# A minibinder against a Big-1 domain-containing protein

A tyrosine, set in a strand beside several isoleucines, was the most distinctive residue of this site. The target was a Big-1 domain-containing protein from a Gemmatimonadota bacterium, possibly just one domain of it, and the binder had 64 residues. None of these binders was ever made or assayed, so the structures and binding effects are all predictions.

Target: MGTAKAGCCCRAQPTVNSVHGDLIHGEKGVHRTMIRARAEVGWRRSVAVGISVLALVGCTLTTDAPRPHILGYISGDLQTAAAGTALADPLTVIVIDQYGNALSNVTVNWAVVSGGGTLSAPATPSDLNGVAQVTYTAGPTAGSATITATVAGVGTLTFTATIT

Starting binder: SDEEKKYMLKIAKKIIKKIKENKIPSKFKDNEPYSYKLEKEGGIYYFYVFDKDIPEPMRFVMNQ

Backbone model:
């Protein structure tokens, strides 16, 4: 069955089949009519049978398992802190799967790319709402600092802080 | 492409809905979307969602 869309199935082999998915027979099979038309559609020339098997058959017609797909910025960019002090707000991102839903337990890797300073952790997992956070403490040198959040296979977001 | 843009907009709408439902934490004041913008730069898509009262937008990146 190619790409499942709307909950389509894997294939059984047909008798292969493929196809025909959706129908179950027996008394319910009465509804070969769902295909409406063809009436005896279920005949050999039609696909009724494969479908009867598909009743029980099944592949899981579910969609692919959720995986990290989008990394979103929530808050914490463009803050200013005195040297040696922590930013007032944590750097905050959200991880989202290929269906647009928040995805938990994804590791977000944080790095200070320039400007020095320290992070509360080199990696934090996303929570039940898909949110991951880290706190940044400015280093001793005034200037600009750049921090990144990266999720493997997805991408990188950049935060900039000003150190005074 | 247009297909990717439609996909990103669909995701943005789901995210905005979840923000309104308090299922995704945000700092947006009334949890109402004001506008959004999609950009492609260096092969990466960036999607921004703005609230009219908060200057810092939500930003999203999709590698593909």
């Amino acid at each position: 069955m190619g790409t499942a869309k709307a909950g389509c199935c894997c294939r059984a082999q047909p008798t292969v089949n493929s196809v025909h998915g959706d129908l179950i027979h027996g008394e319910k099979g009465v509804h070969r009519t769902m295909i409406r038309a063809r009436a005896e559609v279920g005949w050999r020339r039609s696909v009724a049978v494969g479908i009867s098997v598909l009743a029980l058959v099944g592949c899981t017609l579910t969609t692919d398992a959720p995986r990290p797909h989008i990394l979103g910025y929530i808050s914490g960019d463009l803050q200013t802190a005195a040297a040696g002090t922590a930013l007032a707000d944590p750097l905050t991102v959200i991880v989202i799967d290929q269906y647009g839903n928040a995805l938990s337990n994804v590791t977000v890797n944080w790095a200070v790319v320039s400007g020095g300073g320290t992070l509360s952790a080199p990696a934090t997992p996303s929570d039940l709402n898909g949110v991951a956070q880290v706190t940044y403490t400015a280093g001793p040198t005034a200037g600009s600092a750049t921090i990144t959040a990266t999720v493997a296979g997805v991408g990188t977001l950049t935060f900039t802080a000003t150190i005074t | 492409s247009d297909e990717e843009k439609k996909y990103m907009l669909k995701i943005a709408k789901k995210i905005i809905k979840k923000i309104k439902e308090n299922k995704i934490p945000s700092k947006f004041k009334d949890n109402e979307p004001y506008s959004y913008k999609l950009e492609k730069e260096g092969g990466i898509y960036y999607f921004y969602v703005f609230d009219k009262d908060i200057p810092e937008p939500m930003r999203f990146v999709m590698n593909q």

That tyrosine was the target's Y73. In the starting model, the binder's third strand paired with the target through backbone hydrogen bonds to Y73, L71 and V154, while its first helix lay across target I70, I96 and G100. A script chose the mutations, making each variant from the best design so far.

## The third strand and its surroundings

In terms of predicted binding, R59->F/M62->L, both in the third strand, was a large step backward from the starting design. Binder R59 had lain against target Y73 and formed a salt bridge with D77, while binder M62 rested on target H69 and I70. The variant could not be placed reliably. Phenylalanine cannot form that salt bridge, which may have mattered, but the leucine could share the blame.

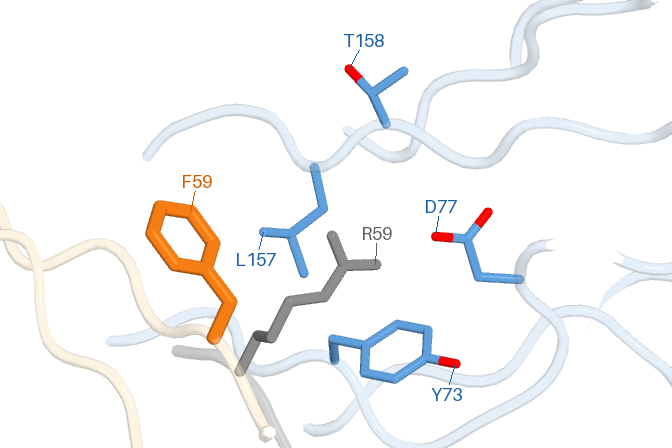
R59->F near target Y73, D77, L157 and T158, with the old side chain in gray, the new one in orange and target residues in blue. These views use one predicted model apiece and draw its polar contacts as dashes; some don't hold up in repeat predictions, and the text doesn't count them.

For R59->K/M62->N, we expected weaker binding than the starting design's. Again there was no trustworthy pose, so keeping the positive charge was not enough in this pairing. Lysine may have been a poor substitute for arginine's flat guanidinium beside target Y73, or polar asparagine may have suited target I70 badly.

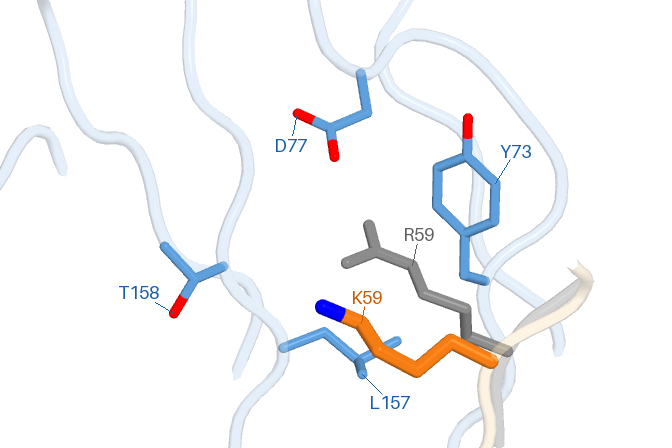
R59->K beside target Y73 and D77.

Given the loop mutations P25->F/E56->S, the binder was predicted to bind worse. Its P25 had touched target V131, and its E56 had leaned on and hydrogen-bonded to target Y73. The new placement was too uncertain to read, though serine might fall short of the tyrosine, and losing proline might loosen the loop.

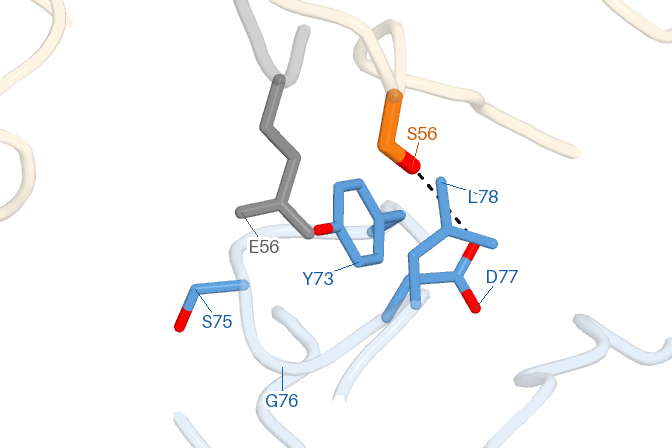
E56->S with target Y73, S75, D77 and L78.

Y7->A/V61->A, in the helix and third strand respectively, was also a step backward in computed binding. Binder Y7 had hydrogen-bonded to target H69 and the Q98 backbone, and V61 had nestled against target L71 and L157. No dependable pose emerged, plausibly because the alanines stripped away interface surface. The starting design stayed in place.

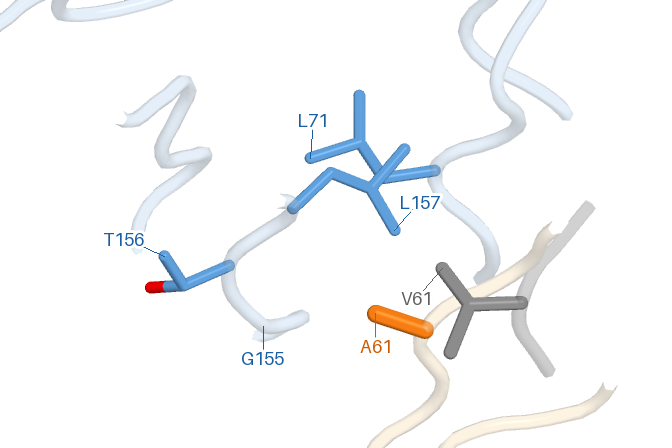
V61->A among target L71, G155, T156 and L157.

## The helix, loops and second strand

For K18->I, in the helix, we expected far stronger binding than the starting design's, and it became the best design so far. The lysine had only grazed target G100, N101 and A102. The isoleucine found no lasting partner, and the binder took a different pose. This mutation alone produced the gain, perhaps by making the helix face more hydrophobic, but its contacts did not explain it.

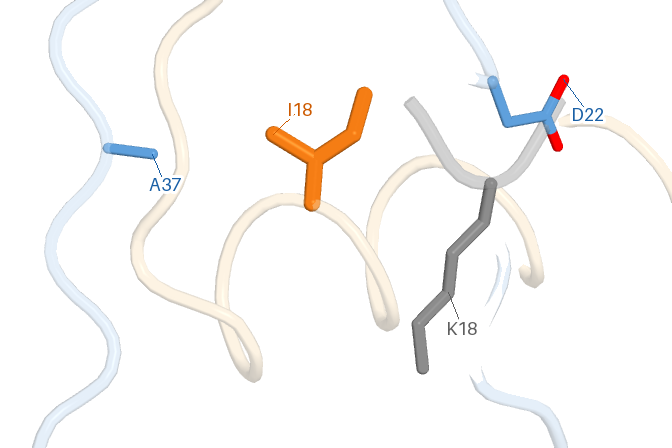
K18->I, with the old binder laid onto the new pose and target D22 and A37 drawn.

With K20->E/D30->A, the binder was predicted to bind about as before, and the pair was not kept. Neither helix position 20 nor loop position 30 engaged the target consistently, before or after. The pose moved, but these charge changes seemed to matter little.

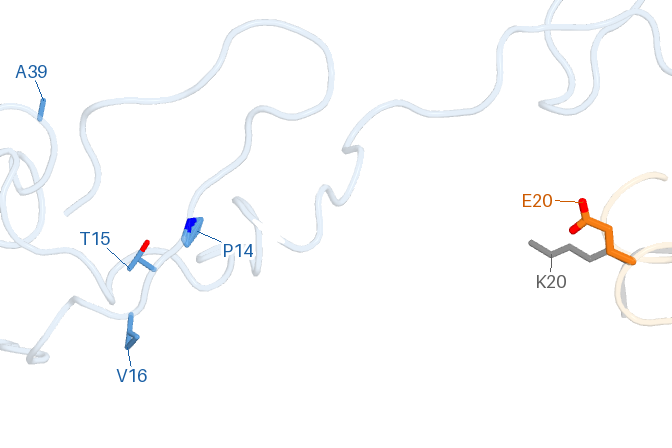
K20->E with target P14, T15, V16 and A39.

In predicted binding, K29->E/I44->Y was an improvement over the best design so far and was carried forward. Loop position 29 had no stable contact either way. In the second strand, I44 had just brushed target V154, whereas the tyrosine lay against V154 and G155. The pose shifted, and binder F60 reached target I96. A broad ring suits the exposed backbone of a glycine, making the tyrosine the likelier contributor, although it was not tried alone.

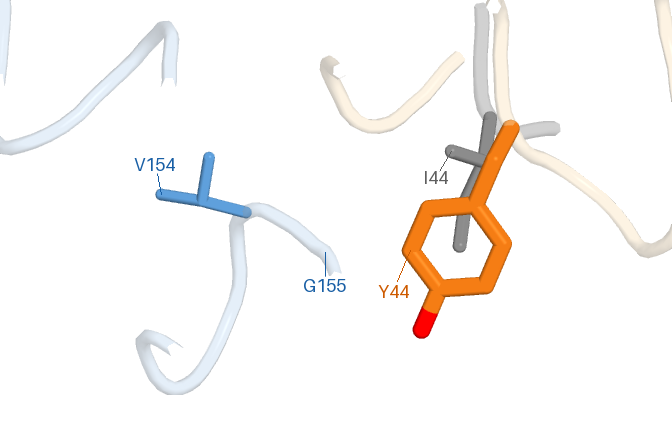
I44->Y next to target V154 and G155.

## The helix face and the end of the third strand

For A12->K/F60->Y, we expected binding on par with the best design so far, which was retained. Helix position 12 and strand position 60 both lost target I96, though the tyrosine still met I70. As the pose shifted, binder Y7, I11 and K14 engaged target H69, I70 and the Y99 backbone, respectively, while binder K5 left target N129 and M8 left target I74. The gains and losses may have cancelled.

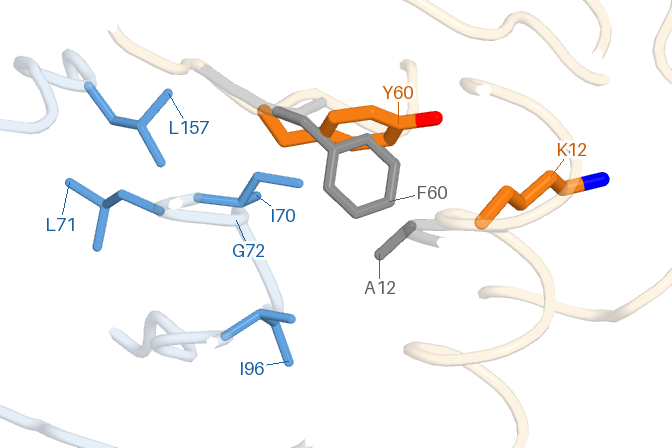
F60->Y and A12->K with target I70, L71, G72 and I96.

Given the helix mutations K13->F/I16->V, the binder was predicted to bind far worse. Phenylalanine touched target G100 as the lysine had, and valine kept target I70 and Q98 but lost H69. Binder F60 gained target G72, while K5 lost its hydrogen bond to target N129. The shorter valine may have fitted less snugly, but these modest changes hardly accounted for so large a drop.

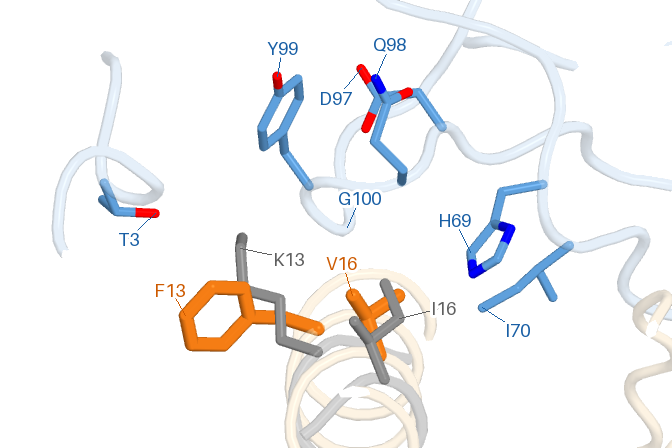
I16->V and K13->F with target H69, I70, Q98 and G100.

K6->D, early in the helix, was neither a gain nor a loss in computed binding and was left behind. Neither side chain held on to the target, which probably explains why the charge could be reversed so freely.

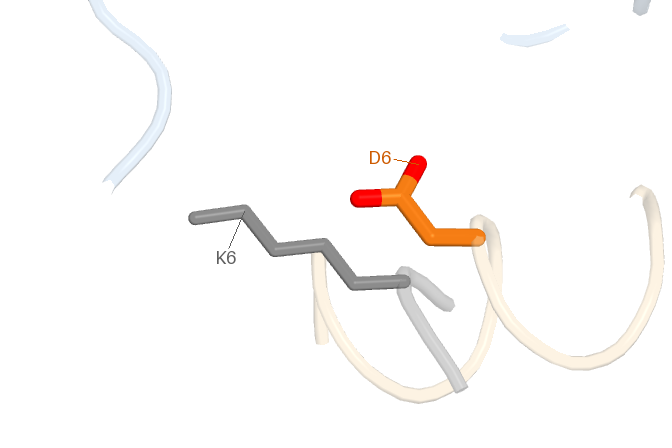
K6->D, with no target residue close enough to be drawn.

For L9->K/N63->R, we again expected binding to match the best design so far, and neither mutation was adopted. Helix position 9 gave up target I96 and A102. At the strand's end, arginine kept the backbone pairing with target V154 but lost the asparagine's packing there and its hydrogen bond to the G153 backbone. The shifted pose may have compensated: binder I11, K14 and I15 gained target I70, G100 and I94, respectively, although binder K5 and M8 lost their partners.

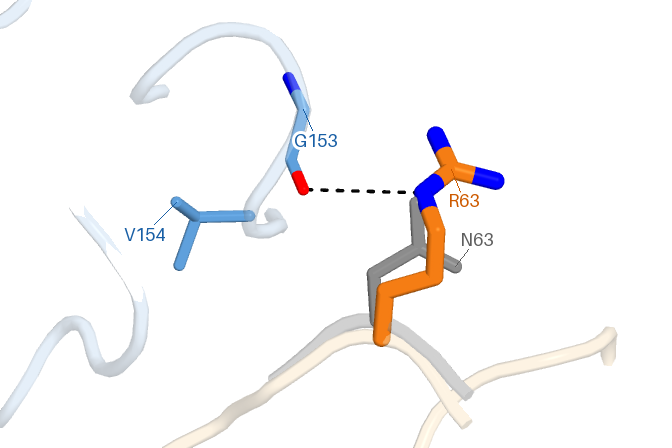
N63->R beside target G153 and V154.

With Y44->L/M62->I, in the second and third strands, the binder was predicted to bind worse. Leucine only skimmed target V154 and G155, which the tyrosine had covered. Isoleucine kept target I70 and added H69, and binder N63 gained target G153, but binder F60 lost target I96. The result fitted the idea that position 44 benefits from a ring, though replacing the flexible methionine may also have cost something.

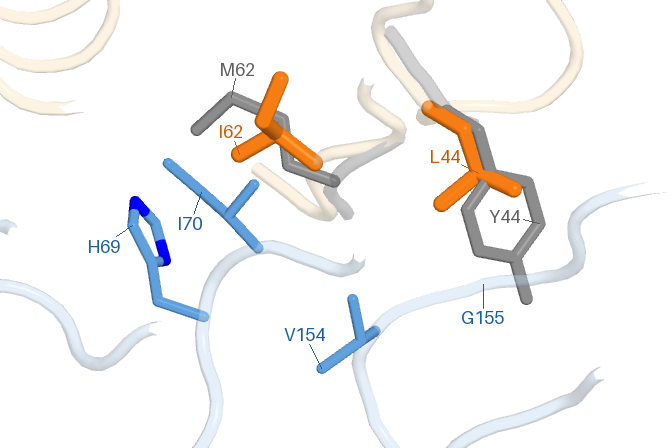
M62->I and Y44->L with target H69, I70, V154 and G155.

In predicted binding, the helix pair E4->I/A12->K was an improvement and became the best design so far. Position 4 had no persistent contact before or after, and position 12 lost target I96. The pose shifted, bringing binder Y7, I11 and K14 to target H69, I70 and the Y99 backbone, while binder K5 and M8 let go. The same exchange had accompanied A12->K/F60->Y, so the lysine probably drove it. That earlier variant had brought no gain, so either I4 helped indirectly or Y60 had offset a benefit.

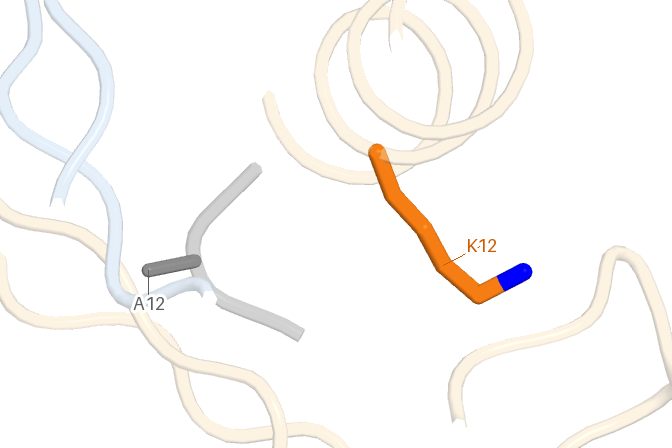
A12->K, with the old binder laid onto the new pose and no target residue near enough to be drawn.

## The isoleucine patch and the V154 edge

For I18->L/F28->Y, we expected weaker binding than that of the best design so far. In the current pose, helix residue I18 touched target I94 and A102, and leucine kept only A102. Loop residue F28 lay against target Y73 and I74, and tyrosine kept only Y73. Binder V61 gained target L71, but each mutated position lost an isoleucine partner, suggesting that small changes of shape or polarity mattered here.

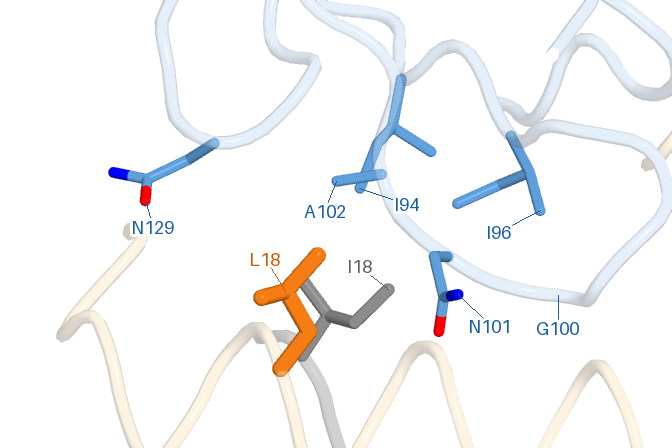
I18->L with target I94, I96, A102 and N129.

Given F60->L/N63->R, both in the third strand, the binder was predicted to bind better, and both were carried forward. Leucine met target I70 as phenylalanine had. Arginine kept the backbone pairing with target V154 but lost the hydrogen bond to G153. Binder I11 gained target I96, and binder S26 and E56 gained hydrogen bonds to the target's I74 backbone and Y73, while binder I18 and I24 lost target A102 and V131. The smaller leucine may have let the surfaces settle together, since R63 had brought no gain alongside L9->K.

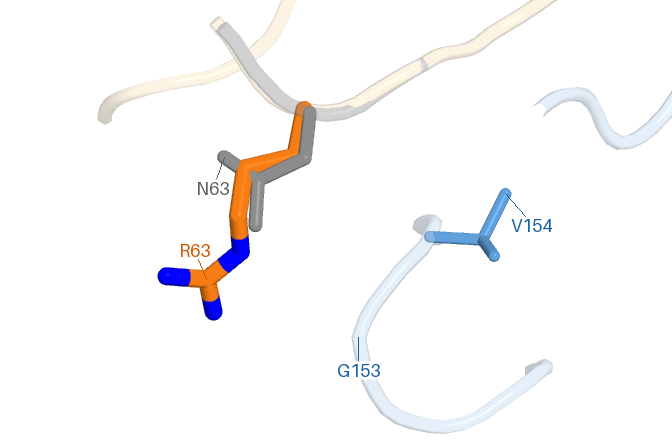
N63->R with target G153 and V154.

D53->K/R63->N was neither a gain nor a loss in computed binding, so the best design so far stood. Loop position 53 had no steady partner with either charge. Asparagine restored the hydrogen bond to the target's G153 backbone and kept the V154 pairing. That side-chain bond therefore seemed worth little, which also pointed to L60 as the source of the preceding gain.

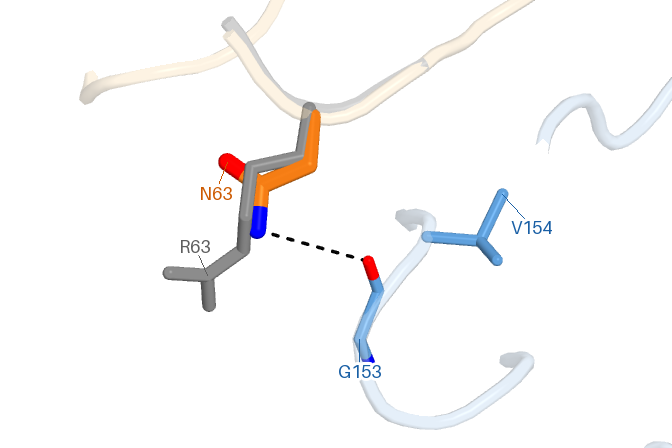
R63->N with target G153 and V154.

For I24->M/M62->R, we expected weaker binding. In the loop, I24 had only grazed target I74, N129 and V131, and methionine settled against V131. In the strand, arginine touched target H69 and I70 just as methionine had. The contacts gave no clear reason for the loss, though a charge beside nonpolar I70 could have been costly.

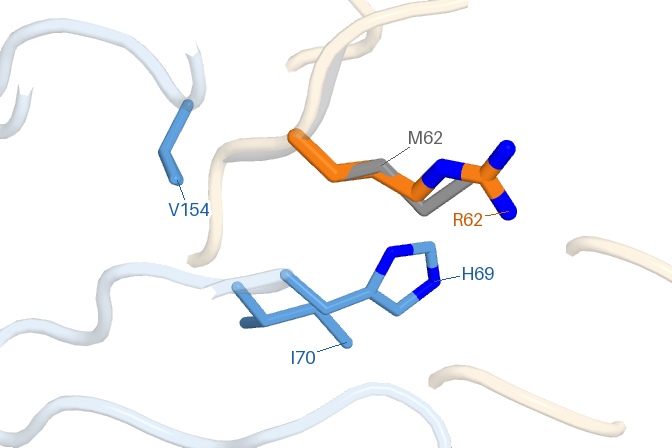
M62->R with target H69, I70 and V154.

With the helix mutations M8->Q/I11->V, the binder was predicted to bind worse. Position 8 made only glancing contact with target I70 in either form. Binder I11 had spanned target I70 and I96, whereas valine reached only I70. Although binder I18 regained target A102, the shorter side chain probably left the patch underfilled; an effect of the glutamine could not be excluded.

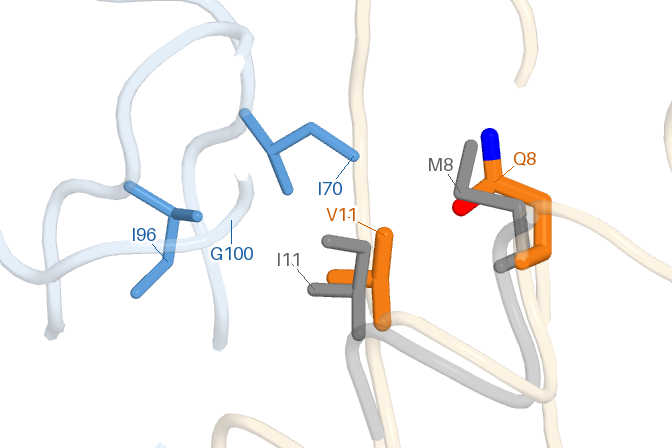
I11->V and M8->Q with target I70, I96 and G100.

## The whole interface

The best design overall carried E4->I/A12->K/K18->I/K29->E/I44->Y/F60->L/N63->R. It was predicted to bind far better than the starting design, and its interface was modelled with confidence.

Final binder: SDEIKKYMLKIKKKIIKIIKENKIPSKFEDNEPYSYKLEKEGGYYYFYVFDKDIPEPMRLVMRQ

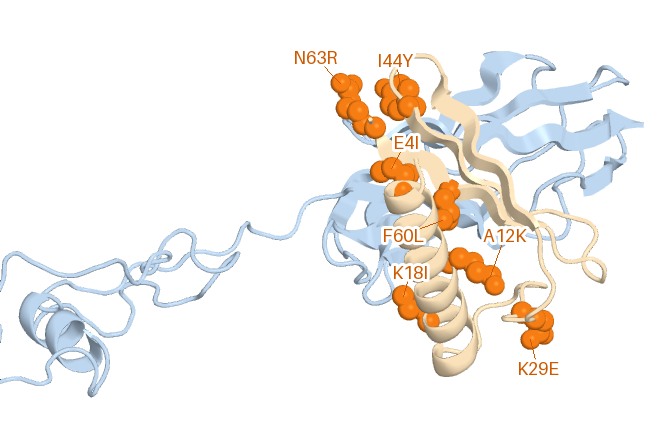
The final complex, with the target in pale blue, the binder in pale orange and the side chains that differ from the start as orange spheres.

The predictions favored a binder strand whose backbone paired with target Y73, L71 and V154 through positions 59, 61 and 63. They favored arginine at binder position 59, against target Y73 and D77, with binder E56 hydrogen-bonding to that tyrosine. Along the strand, nonpolar side chains fitted best: binder L60 and M62 against target I70, and V61 against target L71 and L157. Position 63 accepted asparagine or arginine, apparently because its backbone did the work.

The target's I70, I74, I94 and I96 called for a hydrophobic face, supplied by binder I11, I15, I18 and I19, with F28 alongside. Tyrosines suited the margins, binder Y7 at target H69 and binder Y44 over target V154 and G155. Binder K14, N22 and S26 added hydrogen bonds to the target's Y99 backbone, N129 and I74 backbone, respectively.

The predictions argued against shrinking binder Y7, I11, I16, Y44 or V61, and against replacing R59 or M62, although all of that evidence came from paired mutations. Charge changes away from the interface, at binder positions 6, 20, 30 and 53, made little predicted difference.